Researcher: The target is bacterial phosphoheptose isomerase: MIEYCFKEHLKVIDETLKSLSEKIERSADMIAKSLAHDGTIFWCGNGGSAADSQHIAAEFVGRFKKDRKPLRSIALTTDTSVISCISNDYSYEEIFSRQLEALGRNNDILVVISTSGKSKNIVEAILSAKKMGIKTIGLLGKDGGECKSLLDLPLIIPSTVTARIQETHILIEHLLCEIVEEKLGLNK

The starting minibinder is: SLAALEAVDAGAGSMSKDEIHSKLVALLSEAIKEEDIDLILKTFDVYDKHLPNFPLYDKMFNRVHAAYHAIAAKREANGEDSDDN

Structure prediction before any mutation:
């Protein structure tokens, strides 16, 4: 039912605005500070959240709205050779963490995208980030899973429906890029 | 317990690093015994926050990492939620 889905979407968006606005602003501030000091923003997620990861990385490297310099951003979800190699030689749980270990530096940010907050390869990436001194942000859903206990900044979408969570994740991702551009003085 | 962990987190400014370490090791041991993944991970989050450069940090990380994987594997074998598909 089309009306049902739209009404459910609107409810989740309204609740997100009321409960997560402050955390969205803090997330943008963390990202902007990292980028201002030559940090890189790493993104990872599974399934639809893997697509979201590369979508948002492209917004930072390219542009969101107005022409501006590229921003340091990379999705860990796109190199099929790297993913298959790590899966075969080590484990699927390490596909994001091992890339972060190779490329990440103390001043970087890891943003994880997980509707359940329970994916083992996402928890593994967060554990590696903490060991490396990399700050972590999570776009989550449901009850936040295990990831909420480790993240520096967990954003838990107030829904149990994956589709509603992912729609809201992409909204927040676009908003983060726009706010970061503003904080860095790049949207003028 | 979560309450005990929150007390260590709140009181860290008044404790030595050795005291914080000892309390968090005890809390981790209990969380592992209870197979409480959320408490295991939260205990490490507090450890990382206050003791990022403590000499035993890597040993603590390895203990948390091993416990997480053992319990997660047990839950997967029991047919619990997999994830984001």
């Amino acid at each position: 039912m089309i009306e049902y889905c739209f009404k459910e979407h609107l409810k989740v968006i309204d609740e997100t605005l009321k409960s997560l606005s402050e955390k969205i602003e803090r997330s943008a501030d963390m990202i902007a500070k990292s980028l201002a000091h030559d940090g890189t923003i790493f993104w990872c997620g599974n399934g639809g959240s893997a697509a979201d990861s590369q979508h948002i990385a492209a917004e930072f490297v390219g542009r969101f709205k107005k022409d501006r310099k590229p921003l340091r951003s990379i999705a860990l979800t796109t190199d099929t050779s790297v993913i298959s190699c790590i899966s075969n030689d080590y484990s699927y749980e390490e596909i994001f963490s091992r890339q972060l270990e190779a490329l990440g530096r103390n001043n970087d940010i890891l943003v994880v995208i997980s509707t359940s907050g329970k994916s083992k390869n996402i928890v593994e990436a967060i554990l590696s980030a903490k060991k490396m001194g990399i700050k972590t942000i999570g776009l989550l859903g449901k009850d936040g899973g295990e990831c909420k206990s480790l993240l520096d900044l967990p954003l838990i979408i107030p829904s149990t429906v994956t589709a509603r969570i992912q729609e809201t994740h992409i909204l927040i991702e676009h908003l983060l890029c726009e706010i970061v551009e503003e904080k860095l003085g790049l949207n003028k | 317990s979560l309450a005990a962990l929150e007390a260590v987190d709140a009181g860290a400014g008044s404790m030595s690093k050795d005291e914080i370490h000892s309390k968090l090791v005890a809390l981790l041991s209990e969380a592992i015994k209870e197979e409480d993944i959320d408490l295991i991970l939260k205990t490490f989050d507090v450890y990382d926050k206050h003791l990022p450069n403590f000499p035993l940090y890597d040993k603590m990380f390895n203990r948390v990492h091993a416990a997480y994987h053992a319990i997660a594997a047990k839950r997967e074998a029991n047919g619990e939620d997999s994830d984001d598909n």

Modeller: Every structure and outcome here is a computed prediction, not a laboratory measurement.

Researcher: What does p.Leu41Val/p.Asp48Glu/p.Asp83Ser do to the binder?

Modeller: It brings a large predicted loss. In the starting design, binder Leu41 rests against target Glu146 and Leu150, binder Asp48 forms a salt bridge with target Lys130, and binder Asp83 hardly reaches the surface. The candidate cannot be placed reliably on the target. Shorter valine may leave a gap, but no single edit can be blamed.

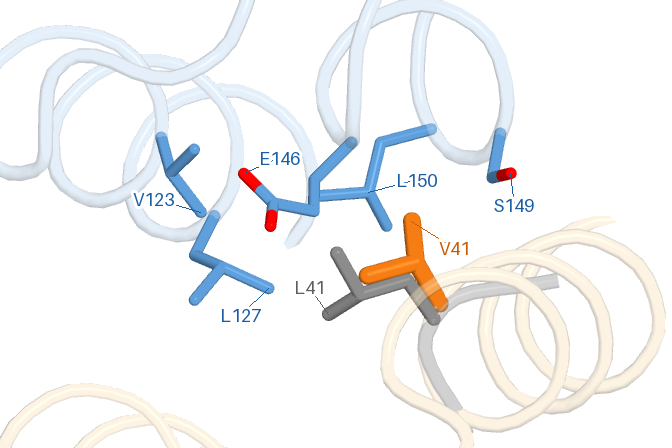
The p.Leu41Val edit is overlaid on the earlier pose, with the old side chain gray, the new one orange and target residues, including Glu146 and Leu150, blue. Throughout, dashed lines are the polar contacts of just the one model drawn; the text follows the consensus of the predictions, so the two can differ.

Researcher: What about p.Asp45Ser, in helix 3?

Modeller: It is predicted to strengthen binding and becomes the running best. Aspartate pairs with target Lys130 but also lies near the target's negative Asp152. Serine gives up the salt bridge and hydrogen-bonds to the backbone of target Ser149. Relief from repulsion plausibly outweighs that sacrifice, along with contacts lost by binder Arg75 and Asp84.

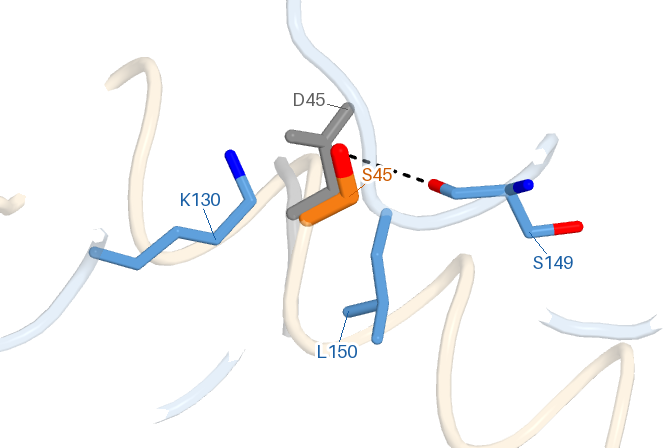
The p.Asp45Ser edit appears beside target Lys130, Ser149 and Leu150.

Researcher: And p.Ser45Glu at the same position?

Modeller: A large predicted loss follows. Serine's bond to the target backbone gives way to an uncertain binding arrangement. Glutamate restores the negative charge on a longer side chain, which may both crowd the site and repel target Asp152.

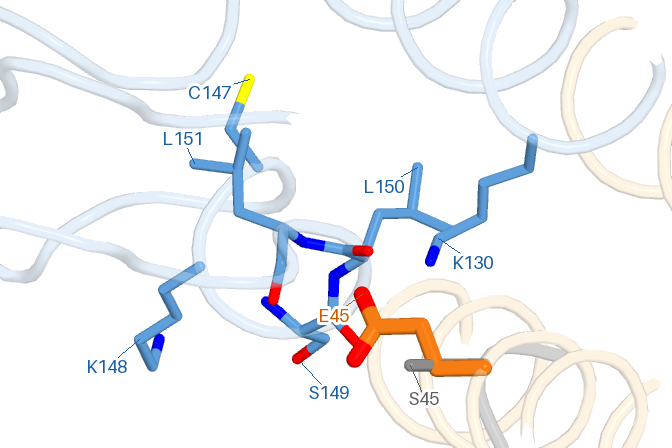
The p.Ser45Glu edit is overlaid on the earlier pose near target Lys130, Ser149 and Leu150.

Researcher: How does p.Asp38Glu/p.Phe44Val/p.Asn85Leu fare?

Modeller: It is predicted to weaken binding greatly, leaving no dependable placement. Binder Asp38 and Asn85 only graze the target beforehand, whereas binder Phe44 lies against target Leu127 and Lys130. Losing that ring is the likeliest cause, though the edit is not isolated.

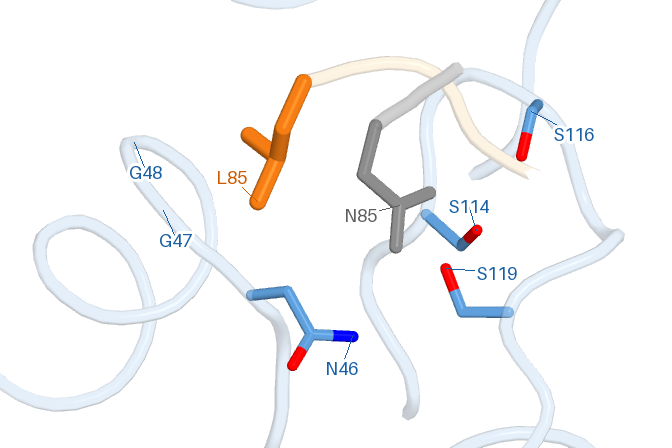
The p.Asn85Leu edit is shown with target Asn46, Ser114, Ser116 and Ser119.

Researcher: What happens with p.Tyr68Val, in helix 4?

Modeller: That edit alone gives a large predicted loss. Tyrosine covers target Val123, and with valine the binder has no convincing placement. Valine is hydrophobic, but it is probably too short to fill the space, and its branching suits a helix less well.

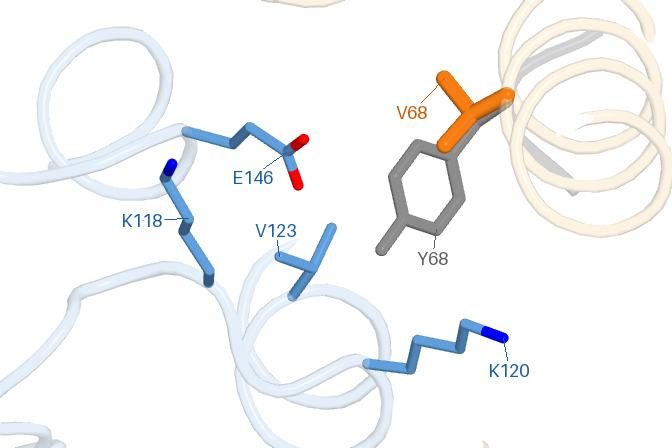
The p.Tyr68Val edit is overlaid on the earlier pose near target Lys120, Val123 and Glu146.

Researcher: What about p.Leu41Val/p.Ser45Lys/p.Phe61Asp?

Modeller: The predicted loss is large, and the new contacts cannot be trusted. Binder Phe61 normally nestles against target Leu127 and Lys131, so aspartate would put a charge against a partly nonpolar surface. The candidate also shortens binder Leu41 and replaces the hydrogen-bonding Ser45, so any of these could contribute.

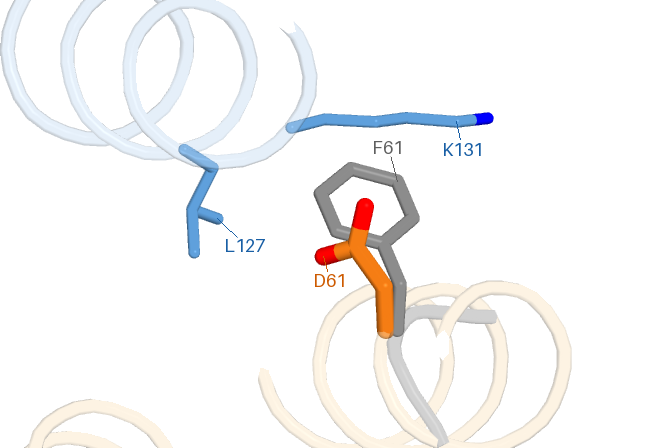
The p.Phe61Asp edit is overlaid on the earlier pose beside target Leu127 and Lys131.

Researcher: And p.Phe61Tyr by itself?

Modeller: This is a predicted gain, and Tyr61 joins Ser45 in the running best. Either ring lies against target Leu127 and Lys131. Tyrosine adds a hydroxyl, but the contacts are unchanged and do not explain the improvement.

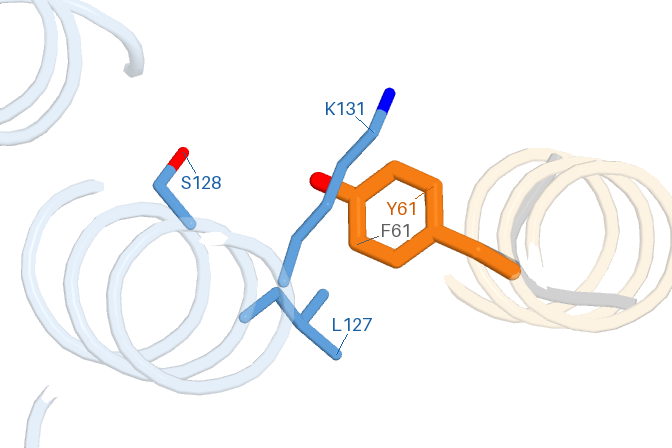
The p.Phe61Tyr edit appears with target Leu127, Ser128 and Lys131.

Researcher: What does p.Asp58Tyr do, a turn away in that helix?

Modeller: It is predicted to weaken binding, so Asp58 stays. Aspartate only brushes target Lys131, while tyrosine hydrogen-bonds to its backbone. The contacts leave the loss unexplained, and an added bond evidently need not improve a design.

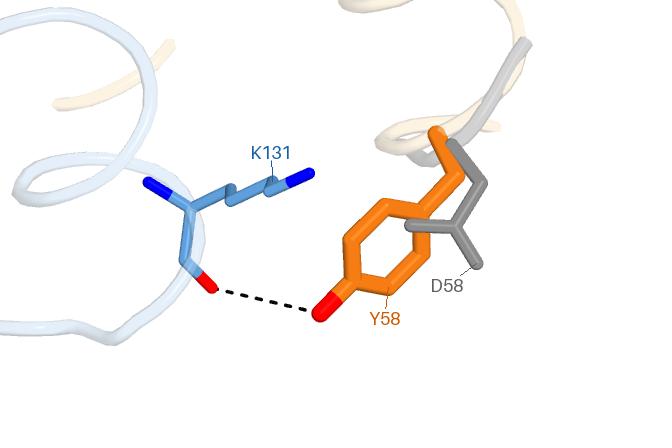
The p.Asp58Tyr edit is shown next to target Lys131.

Researcher: How about p.Ser45Asn/p.Ala72Arg?

Modeller: Together they give a predicted gain and enter the running best. Binder Ser45 by now only skims the target, as does Ala72 in helix 4. Asparagine reaches further without adding charge, hydrogen-bonding to target Lys130 and the backbone of Ser149 and Leu151. Arginine lies along target Lys120, bonds to the backbone of target Lys118 and forms a salt bridge with target Glu146. Binder Tyr68 also gains a hydrogen bond to that glutamate. Both edits look useful, but their shares cannot be separated.

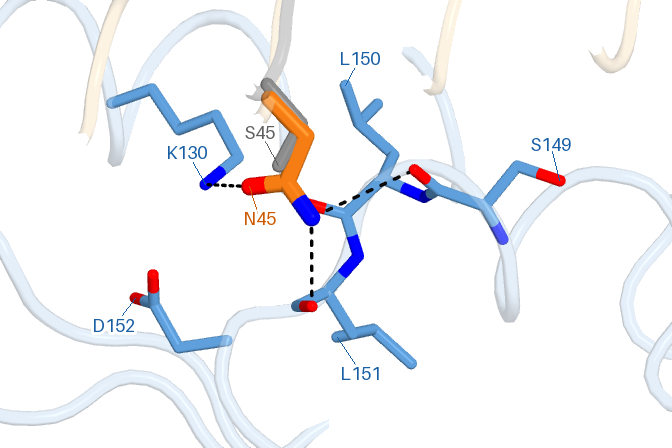
The p.Ser45Asn edit appears among target Lys130, Ser149, Leu150, Leu151 and Asp152.

Researcher: What comes of p.Leu41Lys?

Modeller: Predicted binding weakens sharply. Leucine fits against target Glu146, Ser149 and Leu150, while the lysine candidate finds no reliable arrangement. Despite the nearby glutamate, this site seems to need nonpolar bulk, perhaps because burying a charge is costly.

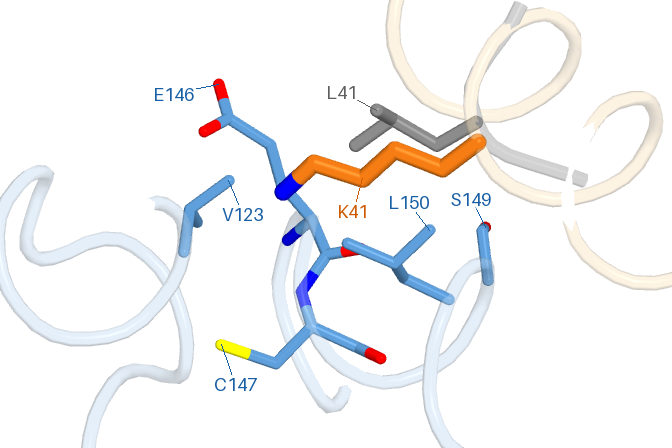
The p.Leu41Lys edit is overlaid on the earlier pose near target Glu146, Ser149 and Leu150.

Researcher: And p.Tyr61Ser?

Modeller: That is a predicted loss. Serine still meets target Lys131 but no longer reaches target Leu127. Binder Asp38 picks up a salt bridge to target Lys148 and a hydrogen bond to target Ser149, which apparently cannot make up for the missing ring.

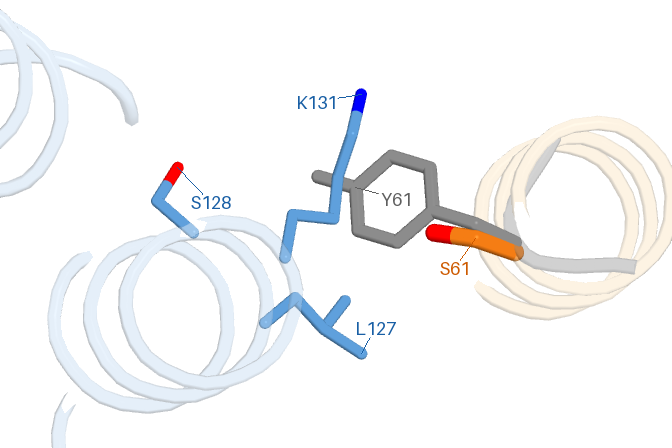
The p.Tyr61Ser edit is shown with target Leu127, Ser128 and Lys131.

Researcher: How does p.Arg72Tyr compare with the running best?

Modeller: It is predicted to weaken binding. Tyrosine keeps contact with target Lys120 and hydrogen-bonds to target Glu146, but the salt bridge and the bond to the target's Lys118 backbone disappear. Binder Tyr68 also loses its hold on that glutamate. Arginine's charge and reach probably matter beyond its bulk.

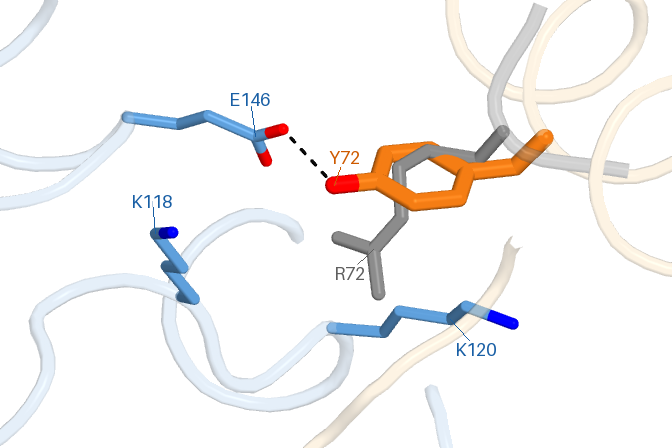
The p.Arg72Tyr edit appears beside target Lys118, Lys120 and Glu146.

Researcher: What about p.Tyr61Phe/p.His69Asp/p.Arg72Met?

Modeller: The result is a large predicted loss. Phenylalanine preserves the ring contacts, but aspartate replaces histidine's hydrogen bond to target Glu124 with a meeting of negative charges. Methionine retains only arginine's contact with target Lys120, and binder Tyr68 again lets go of target Glu146. Repulsion and lost polar bonds are plausible causes, though reversing the earlier ring edit may contribute too.

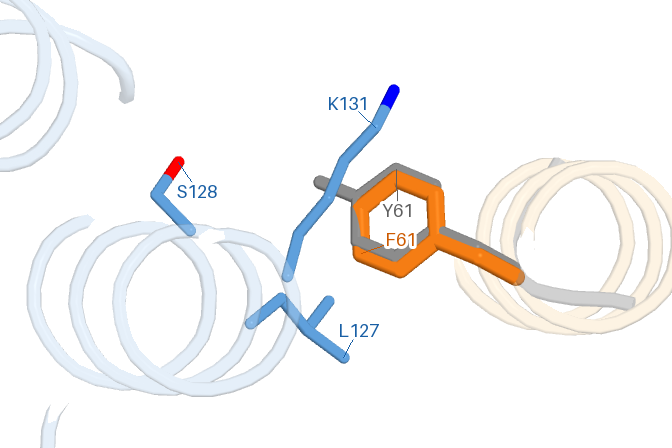
The p.Tyr61Phe edit is shown near target Leu127, Ser128 and Lys131.

Researcher: What does p.Asn85Met do at the binder's tail?

Modeller: Predicted binding is essentially unchanged, and the running best keeps Asn85. Its backbone hydrogen-bonds to target Ser114 and Thr115, whereas methionine makes no lasting contact. Those terminal bonds therefore seem to contribute little.

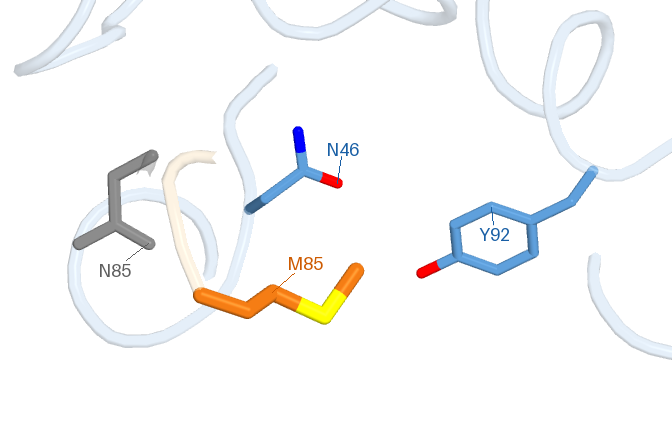
The p.Asn85Met edit is shown near target Asn46 and Tyr92, with the old binder overlaid on the new pose.

Researcher: And p.Asp48Thr/p.Tyr57Met/p.His65Lys?

Modeller: This candidate is predicted to strengthen binding and becomes the running best. Threonine stays against target Lys130 without aspartate's salt bridge. Methionine stays against target Lys131 without tyrosine's bond to the target backbone. Lysine replaces histidine's hydrogen bond to target Glu124 with salt bridges to target Glu94 and Glu124. That charge pairing may drive the gain, but it is not isolated, and other contacts appear too, including binder Phe44 with target Leu150 and binder Tyr61 with target Ser128.

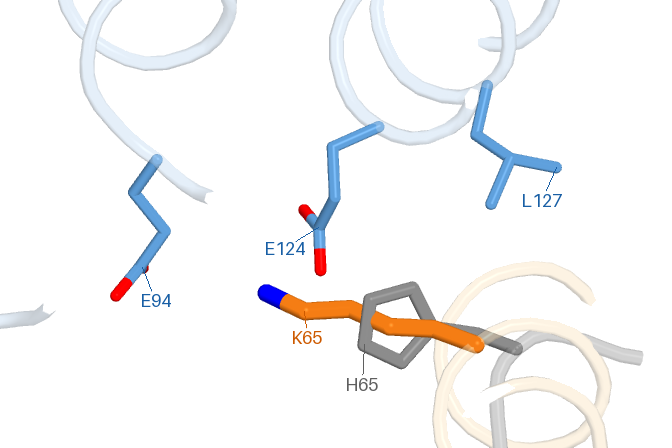
The p.His65Lys edit appears with target Glu94, Glu124 and Leu127.

Researcher: How does p.Asp38Glu fare alone?

Modeller: It makes no appreciable predicted difference, so Asp38 stays. Aspartate hydrogen-bonds to target Ser149, which glutamate scarcely meets, so that bond appears dispensable. This also suggests the edit is not the main problem in the earlier candidate containing p.Phe44Val.

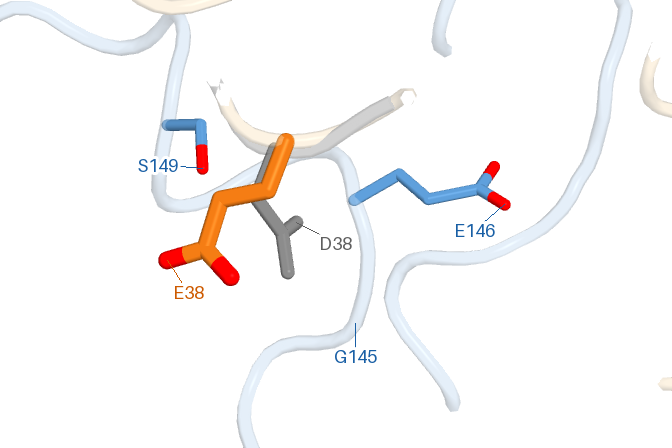
The p.Asp38Glu edit is shown beside target Gly145, Glu146 and Ser149.

Researcher: Which design is best overall?

Modeller: The one carrying p.Asp45Asn/p.Asp48Thr/p.Tyr57Met/p.Phe61Tyr/p.His65Lys/p.Ala72Arg, a large predicted gain over the start with a confidently modelled interface. Its sequence is: SLAALEAVDAGAGSMSKDEIHSKLVALLSEAIKEEDIDLILKTFNVYTKHLPNFPLMDKMYNRVKAAYHAIRAKREANGEDSDDN

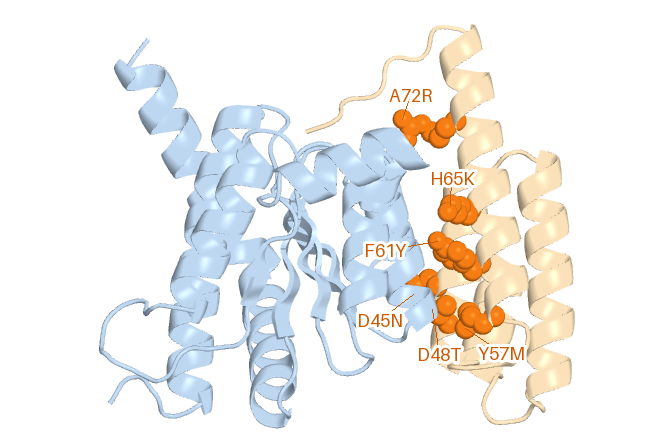
The whole final complex shows the target in pale blue, the binder in pale orange and side chains that differ from the start as orange spheres.

Researcher: What does this target want from a binder?

Modeller: The predictions favor large nonpolar and aromatic side chains on helices 3 and 4, with binder Leu41, Phe44, Tyr61 and Tyr68 covering the target surface around Val123, Leu127 and Leu150. Single edits support positions 41, 61 and 68, while the case for 44 is indirect.

Around that core, they favor a neutral hydrogen-bonding residue at binder position 45 and arginine at 72, facing target Glu146. Binder Lys65 and His69 suit the acidic patch around target Glu124, although that evidence comes from combined edits. Binder positions 38 and 85 appear more tolerant.

They argue against shrinking or charging the core, against tyrosine at binder position 58, and against acidic side chains at 45 and probably 69, where the target already presents negative charge.